# Substitutions in a nanobody designed against NapD

The target was NapD from Chromatiales, a chaperone from the family that assists maturation of periplasmic nitrate reductase. The site was a largely hydrophobic surface of β-strands and an adjoining loop, bordered by glutamates and a lysine. All structures and binding effects described here were calculated, and none was measured.

Target sequence: MDASTRAAVLKGPGAGQLHVASVIVHCRPEKLQSLKAWLIEQEGVEIPVSSPEGKLVVVSESDSERAIADLMQMIGDRPGVLNTAMVYHEIIDNEDDSP

Starting nanobody: QVQLVESGGGLVQAGGSLKVSCAASGRRASYYSLAWFRQAPGKEREFVSGINRGGSTEYADSVKGRFTISRDNTKNTVSLQMDSLKPEDTAVYYCAAFPFWFLGGFTEEYVAYWGQGTQVTVSS

The two are predicted to dock like this:
């Protein structure tokens, strides 16, 4: 059994999906560091952009759109958060597209 | 931690063509939108062109019809083909990575990572 055939068998129907989202968050500047500290503890979350004025871009990976929505609600409930907006969402299949 | 490495810059005569390339590597590099900015001496850095993971493109008005951006997701590279070059195109060209794509364009405040830049010089 070659590697090509083995890979096809192992993938099967129902392979998971990866949801990648980017959320712009504005918070009060004095709450920025505590918000960032809390965010980096959340599974699948990175903060590739932040400014001292309290603007952040939060990138989230998850296995569902529900998890992204839950994260956005939790962020919005954090002290000093003024608003959140999802500006990017892509669903990436886990299949390898190699020919 | 995404790293961006530009290549392909050089000296070219006005009216000529040049291709610059940017290789993106690192954790989650394939999710980022990639763009080219340029900075001429004494000028502010300005957007040139951008492309998302899905292949959607945007161009600054000053380069539309002359420049073409393309992306190879398997090698995680972006290229900018520059035709009909003018002396005004002389600049350091920087690759930039954005954690998202949204209508309204690419602004520097949302750039997550910059490359080191590659010099393009167009002589008269």
């Amino acid at each position: 059994m070659d590697a090509s055939t083995r890979a096809a068998v192992l993938k099967g129907p129902g392979a998971g999906q990866l949801h990648v989202a980017s959320v712009i968050v504005h918070c009060r500047p004095e709450k920025l560091q505590s918000l960032k500290a809390w965010l980096i503890e959340q599974e699948g979350v990175e903060i590739p952009v932040s400014s001292p004025e309290g603007k952040l871009v939060v990138v989230s990976e998850s296995d569902s759109e529900r998890a992204i929505a839950d994260l956005m609600q939790m962020i919005g409930d954090r002290p000093g958060v003024l608003n959140t907006a999802m500006v990017y969402h892509e669903i990436i299949d886990n299949e390898d597209d190699s020919p | 931690q995404v790293q961006l490495v530009e290549s392909g810059g050089g000296l070219v005569q006005a009216g000529g063509s040049l291709k610059v390339s940017c290789a993106a590597s690192g954790r989650r590099a394939s999710y980022y939108s990639l763009a080219w900015f340029r900075q001429a001496p004494g000028k502010e850095r300005e957007f040139v062109s951008g492309i998302n993971r899905g292949g959607s493109t945007e161009y600054a008005d000053s380069v539309k019809g002359r420049f073409t951006i393309s992306r190879d997701n398997t090698k995680n590279t972006v290229s900018l083909q520059m035709d009909s070059l003018k002396p005004e195109d002389t600049a350091v060209y920087y690759c930039a990575a954005f954690p998202f794509w949204f209508l309204g364009g690419f602004t520097e405040e949302y750039v997550a990572y910059w490359g080191q830049g590659t010099q393009v010089t167009v002589s008269s």

Residues are numbered sequentially along each chain, without an antibody numbering scheme. In the starting model, the nanobody's CDR3 lay across the target's Pro48, Val57 and Ile24, while arginines in CDR1 and CDR2 reached its Glu46, Glu61 and Glu90. Each design was made from, and compared with, the best one so far, called the reference.

## Design 1: L103N/A112G

L103N/A112G, both in CDR3, gave a predicted gain and became the reference. Ala112 had rested against target Pro48, whereas glycine only grazed Pro48 and Val49. Neither leucine nor asparagine at 103 held a steady contact. Elsewhere, the binder's Tyr32 gained a hydrogen bond to target Glu46, and its Phe100 stopped packing against target Ser22. Removing a methyl group may have let the loops settle differently, but neither substitution was tested alone.

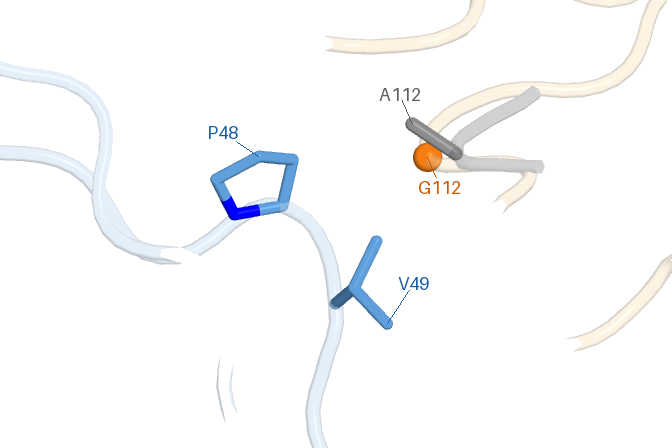
A112G beside target Pro48 and Val49, with the old side chain gray, the new one orange and target residues blue. Here and below, any dashes link polar atoms that lie close in one sampled model; the text goes by what most predictions agree on, which may be fewer bonds.

## Design 2: R28K/Y32W/Y113M

R28K/Y32W/Y113M ranked far worse, and the nanobody could no longer be placed with confidence. In the reference, CDR1 Arg28 formed salt bridges with target Glu46 and Glu61, while Tyr32 of CDR1 and Tyr113 of CDR3 each hydrogen-bonded to Glu46 and packed against Pro48. Lysine kept the charge but not the forked guanidinium, and both phenolic hydroxyls were gone, so the grip on Glu46 was probably weakened from several sides.

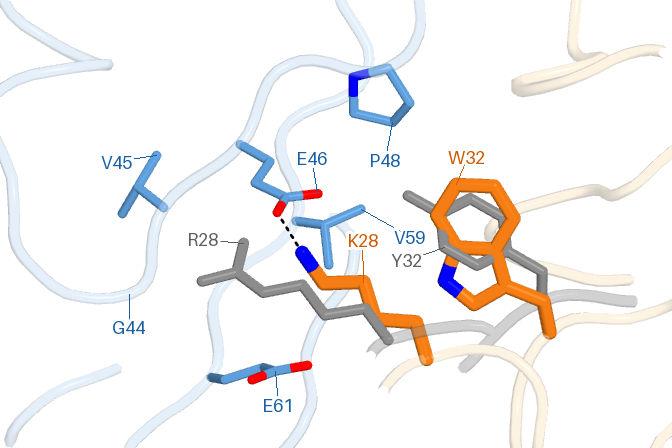
R28K and Y32W near target Glu46, Pro48 and Glu61.

## Design 3: E58Y/W101F/F102P

The calculation favored E58Y/W101F/F102P, which joined the earlier pair in a new reference. None of these positions, 58 in CDR2 or 101 and 102 in CDR3, steadily touched the target before or after. The binder's Arg28 gained packing against target Glu46, and its Tyr31 lost contact with target Ile92. Proline might have stiffened CDR3, but the contacts did not explain the gain.

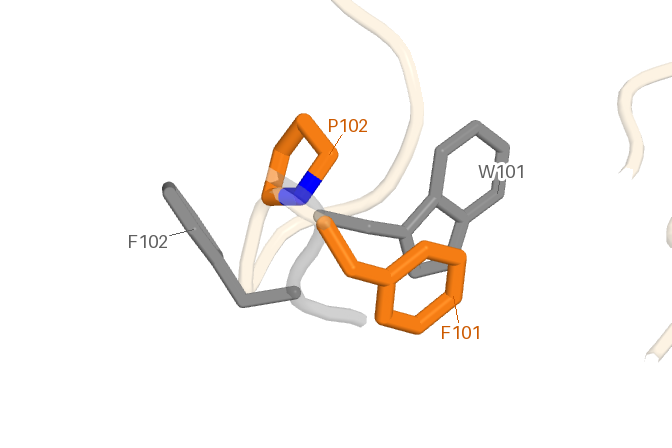
F102P and W101F, with no target residue close enough to draw.

## Design 4: Y32V/P99G/Y113A

Y32V/P99G/Y113A brought a large predicted loss, with no reliable pose. The binder's Pro99, in CDR3, had packed against target Pro48, Val49 and Val57 while its backbone hydrogen-bonded to Ser22. Glycine offered the same backbone atoms without the ring's bulk or rigidity. Shortening both tyrosines also removed their cover of Pro48 and Tyr32's bond to Glu46, probably leaving this patch underfilled.

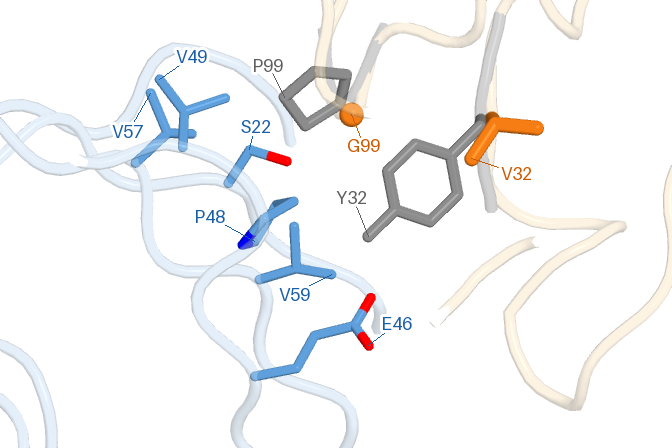
P99G and Y32V laid onto the earlier design's pose, near target Ser22, Glu46, Pro48, Val49 and Val57.

## Design 5: R27H/Y31R/R53V

R27H/Y31R/R53V was predicted to bind much worse. In CDR1, Arg27's salt bridge to target Glu61 dwindled to a marginal histidine contact. Tyr31 had packed against target Leu18, Val20 and Glu61 and hydrogen-bonded to Glu61, but arginine packed only against Ile92. In CDR2, Arg53 had engaged target Tyr88 and paired with Glu90, whereas valine scarcely reached Tyr88. The binder's Tyr32 also slipped off target Pro48. Evidently the new arginine could not make up for what was removed.

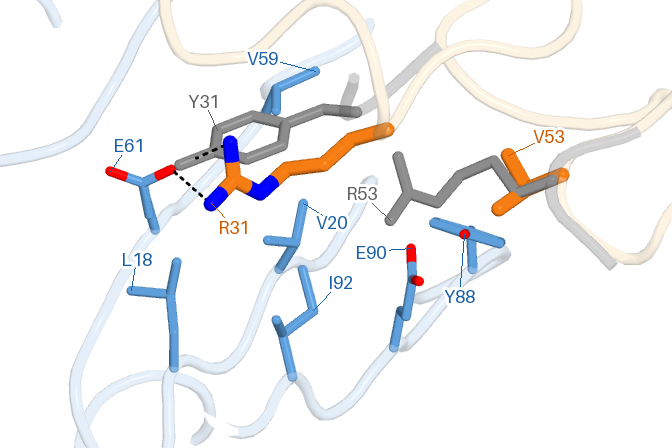
Y31R and R53V near target Leu18, Val20, Glu61, Tyr88, Glu90 and Ile92.

## Design 6: Y32R/P99Q/Y110E

Y32R/P99Q/Y110E was strongly disfavored by the calculation, which found no convincing binding mode. The binder's Tyr32 and Pro99 had covered target Pro48, and CDR3 Tyr110 had lain against target Ile24 and Val57. All three rings gave way to flexible polar chains. Arginine might in principle pair with target Glu46, but glutamine and glutamate seemed poor partners for the aliphatic surface.

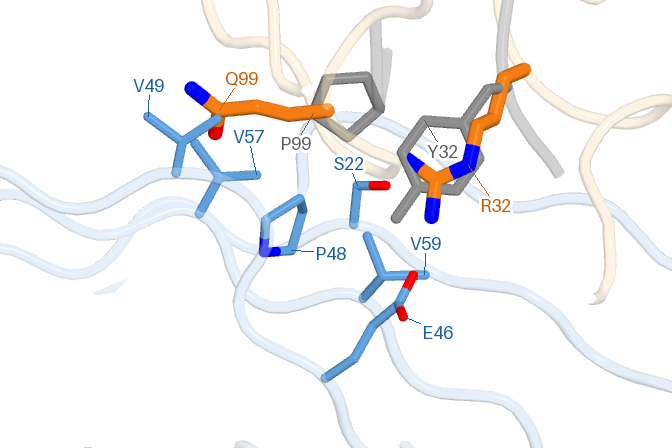
P99Q and Y32R laid onto the earlier design's pose, near target Glu46, Pro48, Val49 and Val57.

## Design 7: Y32M/V111L

With Y32M/V111L the ranking fell steeply, and the nanobody's position became uncertain. Methionine kept hydrophobic bulk but could not reproduce Tyr32's hydrogen bond to target Glu46 or its flat face against Pro48. CDR3 Val111 had only brushed target Val49. That made the tyrosine the likelier cause, although crowding by the larger leucine could not be excluded.

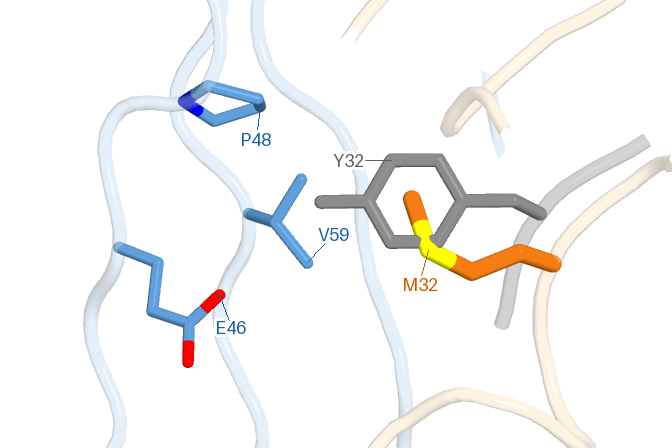
Y32M beside target Glu46, Pro48 and Val59.

## Design 8: R28L/Y110A/G112F

R28L/Y110A/G112F was predicted to destabilize the complex severely, leaving no trustworthy pose. The binder's Arg28 had hydrogen-bonded to the backbone of target Gly44, packed against Glu46 and paired with Glu61, and leucine could supply neither polar interaction. Alanine at 110 removed the ring covering target Ile24 and Val57. Phenylalanine at 112 may also have been too bulky beside target Pro48 and Val49.

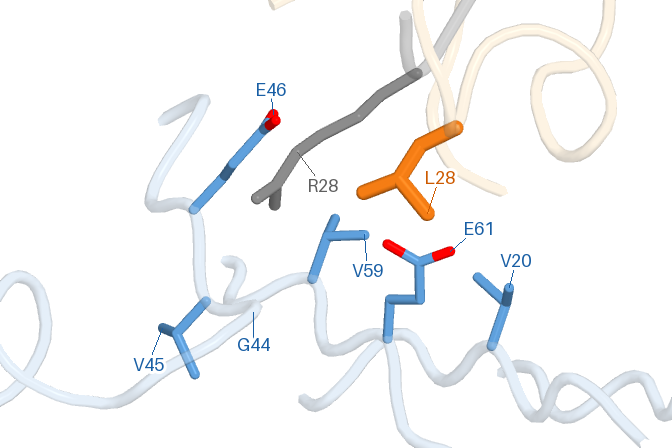
R28L near target Gly44, Glu46, Val59 and Glu61.

## Design 9: Y31K/Y32R/R53S

A large predicted loss followed Y31K/Y32R/R53S, and no binding arrangement was well supported. The adjacent binder tyrosines had hydrogen-bonded to target Glu61 and Glu46 while covering Leu18, Val20 and Pro48. Basic residues complemented the glutamates in charge but presumably fitted the hydrophobic neighbors poorly. Serine at 53 also gave up the arginine's charge and reach toward target Glu90.

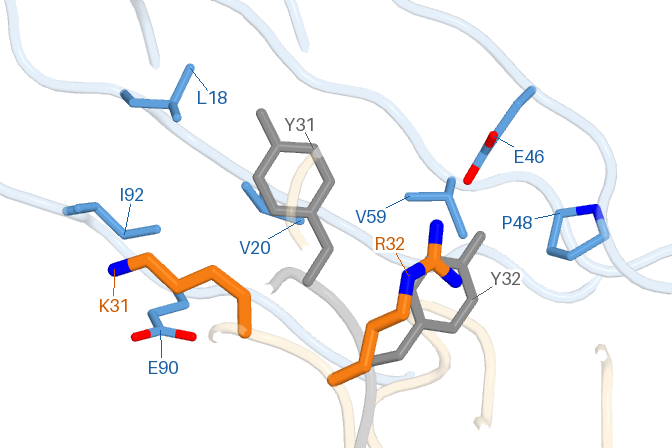
Y31K and Y32R laid onto the earlier design's pose, near target Leu18, Val20, Glu46 and Pro48.

## Design 10: R27W/R53F/F100P

R27W/R53F/F100P ranked worse. Trp27 traded the salt bridge with target Glu61 for packing against Gly44, Glu46, Val59 and Glu61, and Phe53 touched target Glu90 without pairing with it. CDR3 Phe100 had packed against target Ile24, Val57, Val87 and Tyr88. Proline kept only Tyr88, and took over the backbone hydrogen bond to target Ser22 from the binder's Pro99. Several CDR1 contacts shifted too. The new packing apparently did not repay the lost salt bridges and hydrophobic cover.

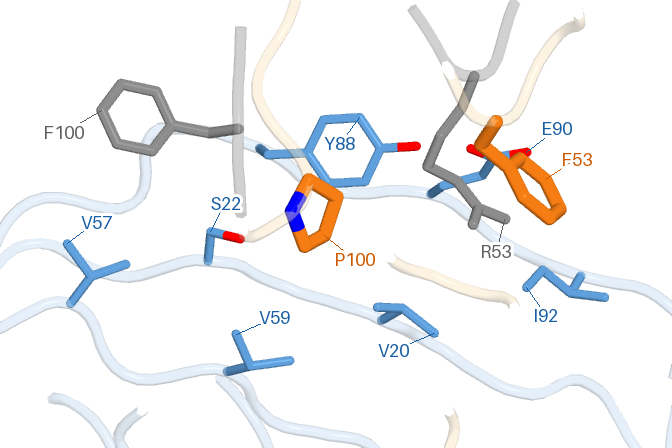
F100P and R53F near target Ser22, Val57, Tyr88 and Glu90.

## Design 11: R28N/Y110I

The calculation heavily disfavored R28N/Y110I. Asparagine, short and neutral, lost Arg28's hold on target Gly44, Glu46 and Glu61 and merely skimmed Val59 and Glu61. Ile110 left target Ile24 and Val57 for a faint contact with Val49, suggesting that hydrophobicity without the tyrosine's reach was insufficient. The binder's Glu109 also lost its salt bridge to target Lys55. New contacts from binder Tyr31 to target Ile92 and from binder Tyr113 to target Glu46 did not compensate.

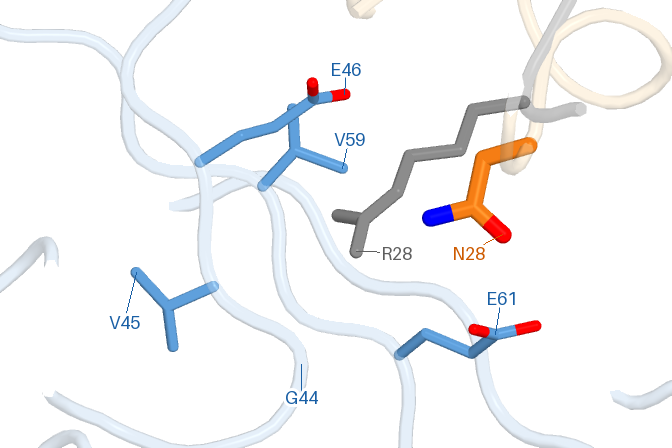
R28N near target Gly44, Glu46, Val59 and Glu61.

## Design 12: Y31R/Y32H/F100L

Y31R/Y32H/F100L was predicted to bind far worse, and its docking was unresolved. Both CDR1 hydroxyls, partners of target Glu61 and Glu46, were removed. Histidine kept a ring at 32 but with shorter reach, and leucine at 100 probably covered less of target Ile24, Val57, Val87 and Tyr88. The separate costs could not be distinguished.

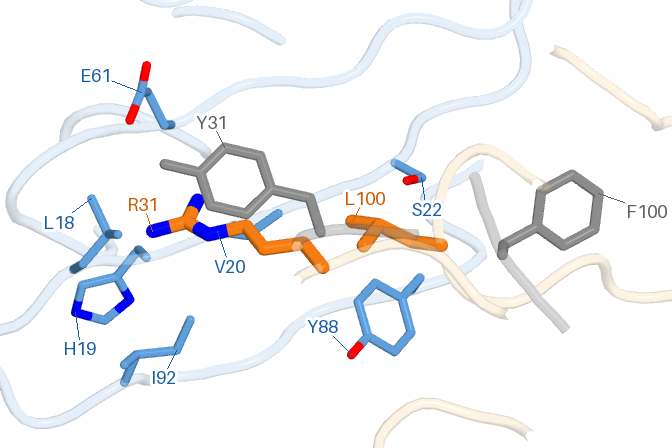
Y31R and F100L laid onto the earlier design's pose, near target Leu18, Val20, Ser22, Glu61 and Tyr88.

## Design 13: S33A/N52E/G105P

S33A/N52E/G105P was predicted to stabilize the complex and was carried forward as the reference. The positions lay in CDR1, CDR2 and CDR3, respectively, and had no steady target contact in either design. The binder's Phe100 lost its packing against target Tyr88, so the contacts offered no explanation for the gain. Replacing glycine with proline may have restrained CDR3, but that effect was not isolated.

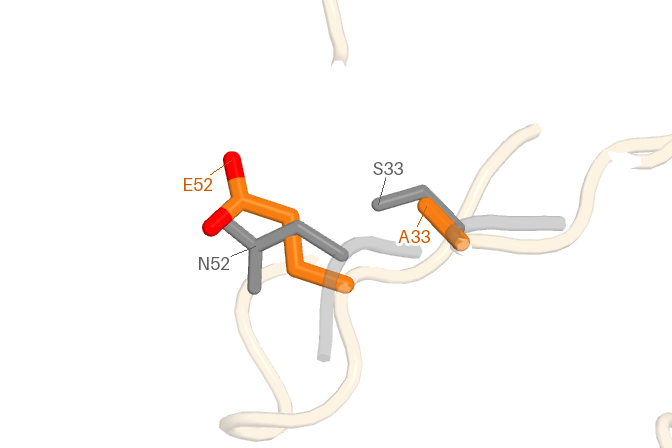
S33A and N52E, with no target residue near enough to draw.

## Design 14: Y31V/F100Y

Y31V/F100Y ranked far below the new reference. Val31 kept contact with target Val20 and reached Ile92, but lost Leu18 and the hydrogen bond to Glu61. Tyr100 packed against target Ile24, Val57 and Val87 just as phenylalanine had. The binder's Tyr32 came away from target Pro48 and Val59, and its Glu109 from target Lys55. The contacts pointed toward position 31, though the added hydroxyl at 100 may also have been costly among aliphatic residues.

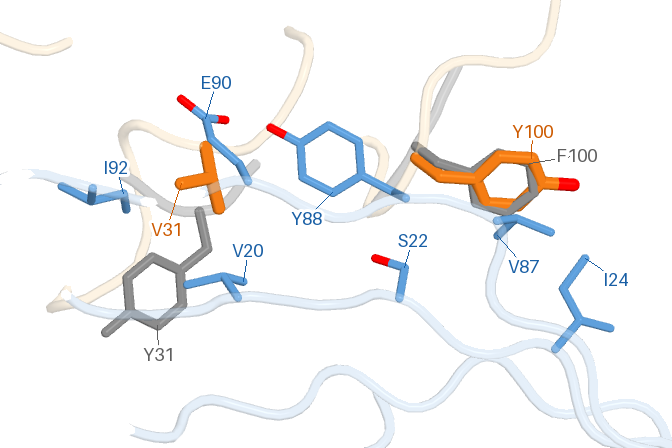
Y31V and F100Y near target Val20, Ile24, Val87 and Ile92.

## Design 15: Y31L/Y110G

For Y31L/Y110G the predicted loss was large, and the model gave no dependable placement. Leucine could suit target Leu18 and Val20 but could not replace Tyr31's hydrogen bond to Glu61. Glycine removed all of Tyr110's side chain, which in this reference both covered target Ile24 and Val57 and hydrogen-bonded to Lys55. Each tyrosine had apparently served a greasy patch and its charged neighbor together.

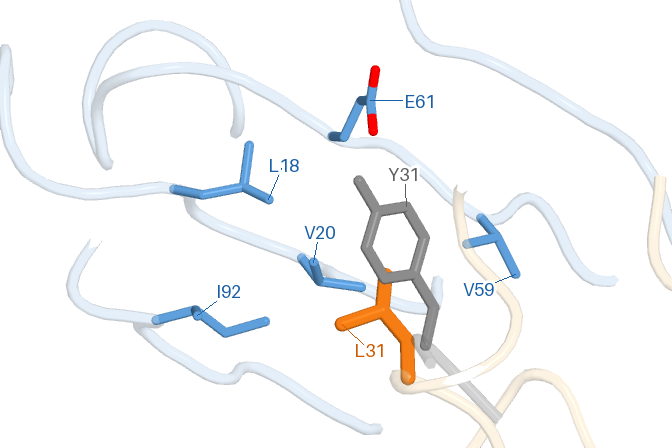
Y31L laid onto the earlier design's pose, near target Leu18, Val20 and Glu61.

## Design 16: R27Y/R28A

R27Y/R28A was predicted to destabilize the complex substantially. Tyr27 packed against target Gly44 and Glu46 and replaced the salt bridge to Glu61 with a hydrogen bond. Ala28 hardly reached Glu46, losing the arginine's salt bridges to both glutamates and its bond to the Gly44 backbone. The binder's Phe100 regained target Tyr88, while its Tyr32 lost target Val59. Neutral contacts seemed an inadequate replacement for positive charge here.

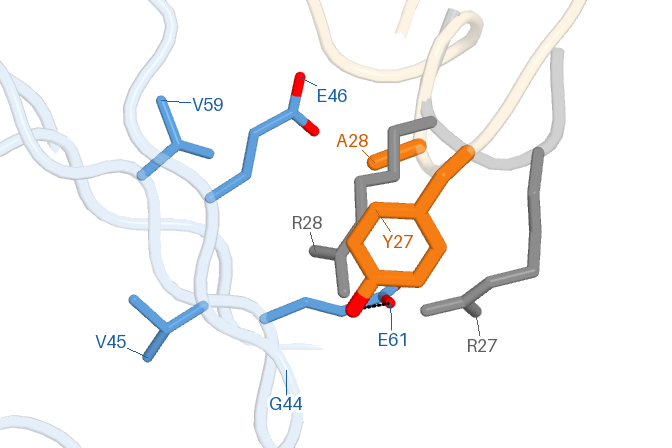
R28A and R27Y near target Gly44, Glu46, Val59 and Glu61.

## The final design and what NapD asked of a binder

Design 13 was the best overall, combining L103N/A112G, E58Y/W101F/F102P and S33A/N52E/G105P. It ranked far better than the start, with a moderately confident predicted interface.

Final nanobody: QVQLVESGGGLVQAGGSLKVSCAASGRRASYYALAWFRQAPGKEREFVSGIERGGSTYYADSVKGRFTISRDNTKNTVSLQMDSLKPEDTAVYYCAAFPFFPNGPFTEEYVGYWGQGTQVTVSS

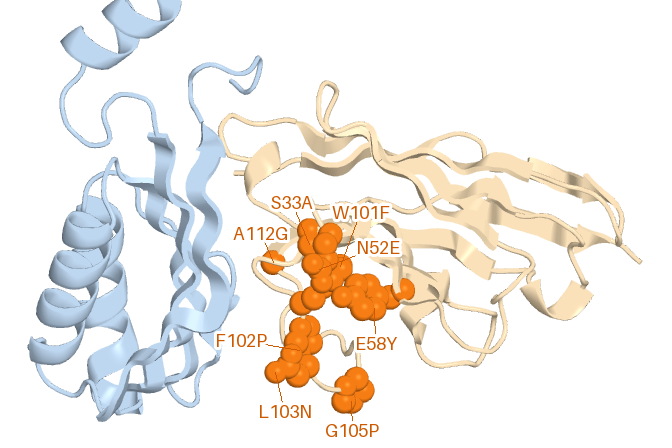
The whole final complex, with the target pale blue, the binder pale orange and side chains that differ from the start as orange spheres.

The predictions favored arginines facing the target's acidic border: binder Arg28 at Glu46 and Glu61, Arg27 at Glu61, and Arg53 at Glu90. They favored tyrosines where hydrophobic surface met charge: binder Tyr31 at target Leu18, Val20 and Glu61, Tyr32 and Tyr113 at Pro48 and Glu46, and Tyr110 at Ile24, Val57 and Lys55, which also paired with binder Glu109. Nonpolar rings suited the center, with binder Pro99 on target Pro48, Val49 and Val57, its backbone bonded to Ser22, and binder Phe100 on target Ile24, Val57 and Val87.

The calculations argued against neutralizing these arginines, trading the tyrosines for aliphatic or charged residues, or removing the central rings, and even designs containing conservative swaps fared poorly. Because substitutions always came in groups, these preferences were inferred rather than isolated. The predicted gains came from keeping those side chains and varying loop positions with little or no target contact.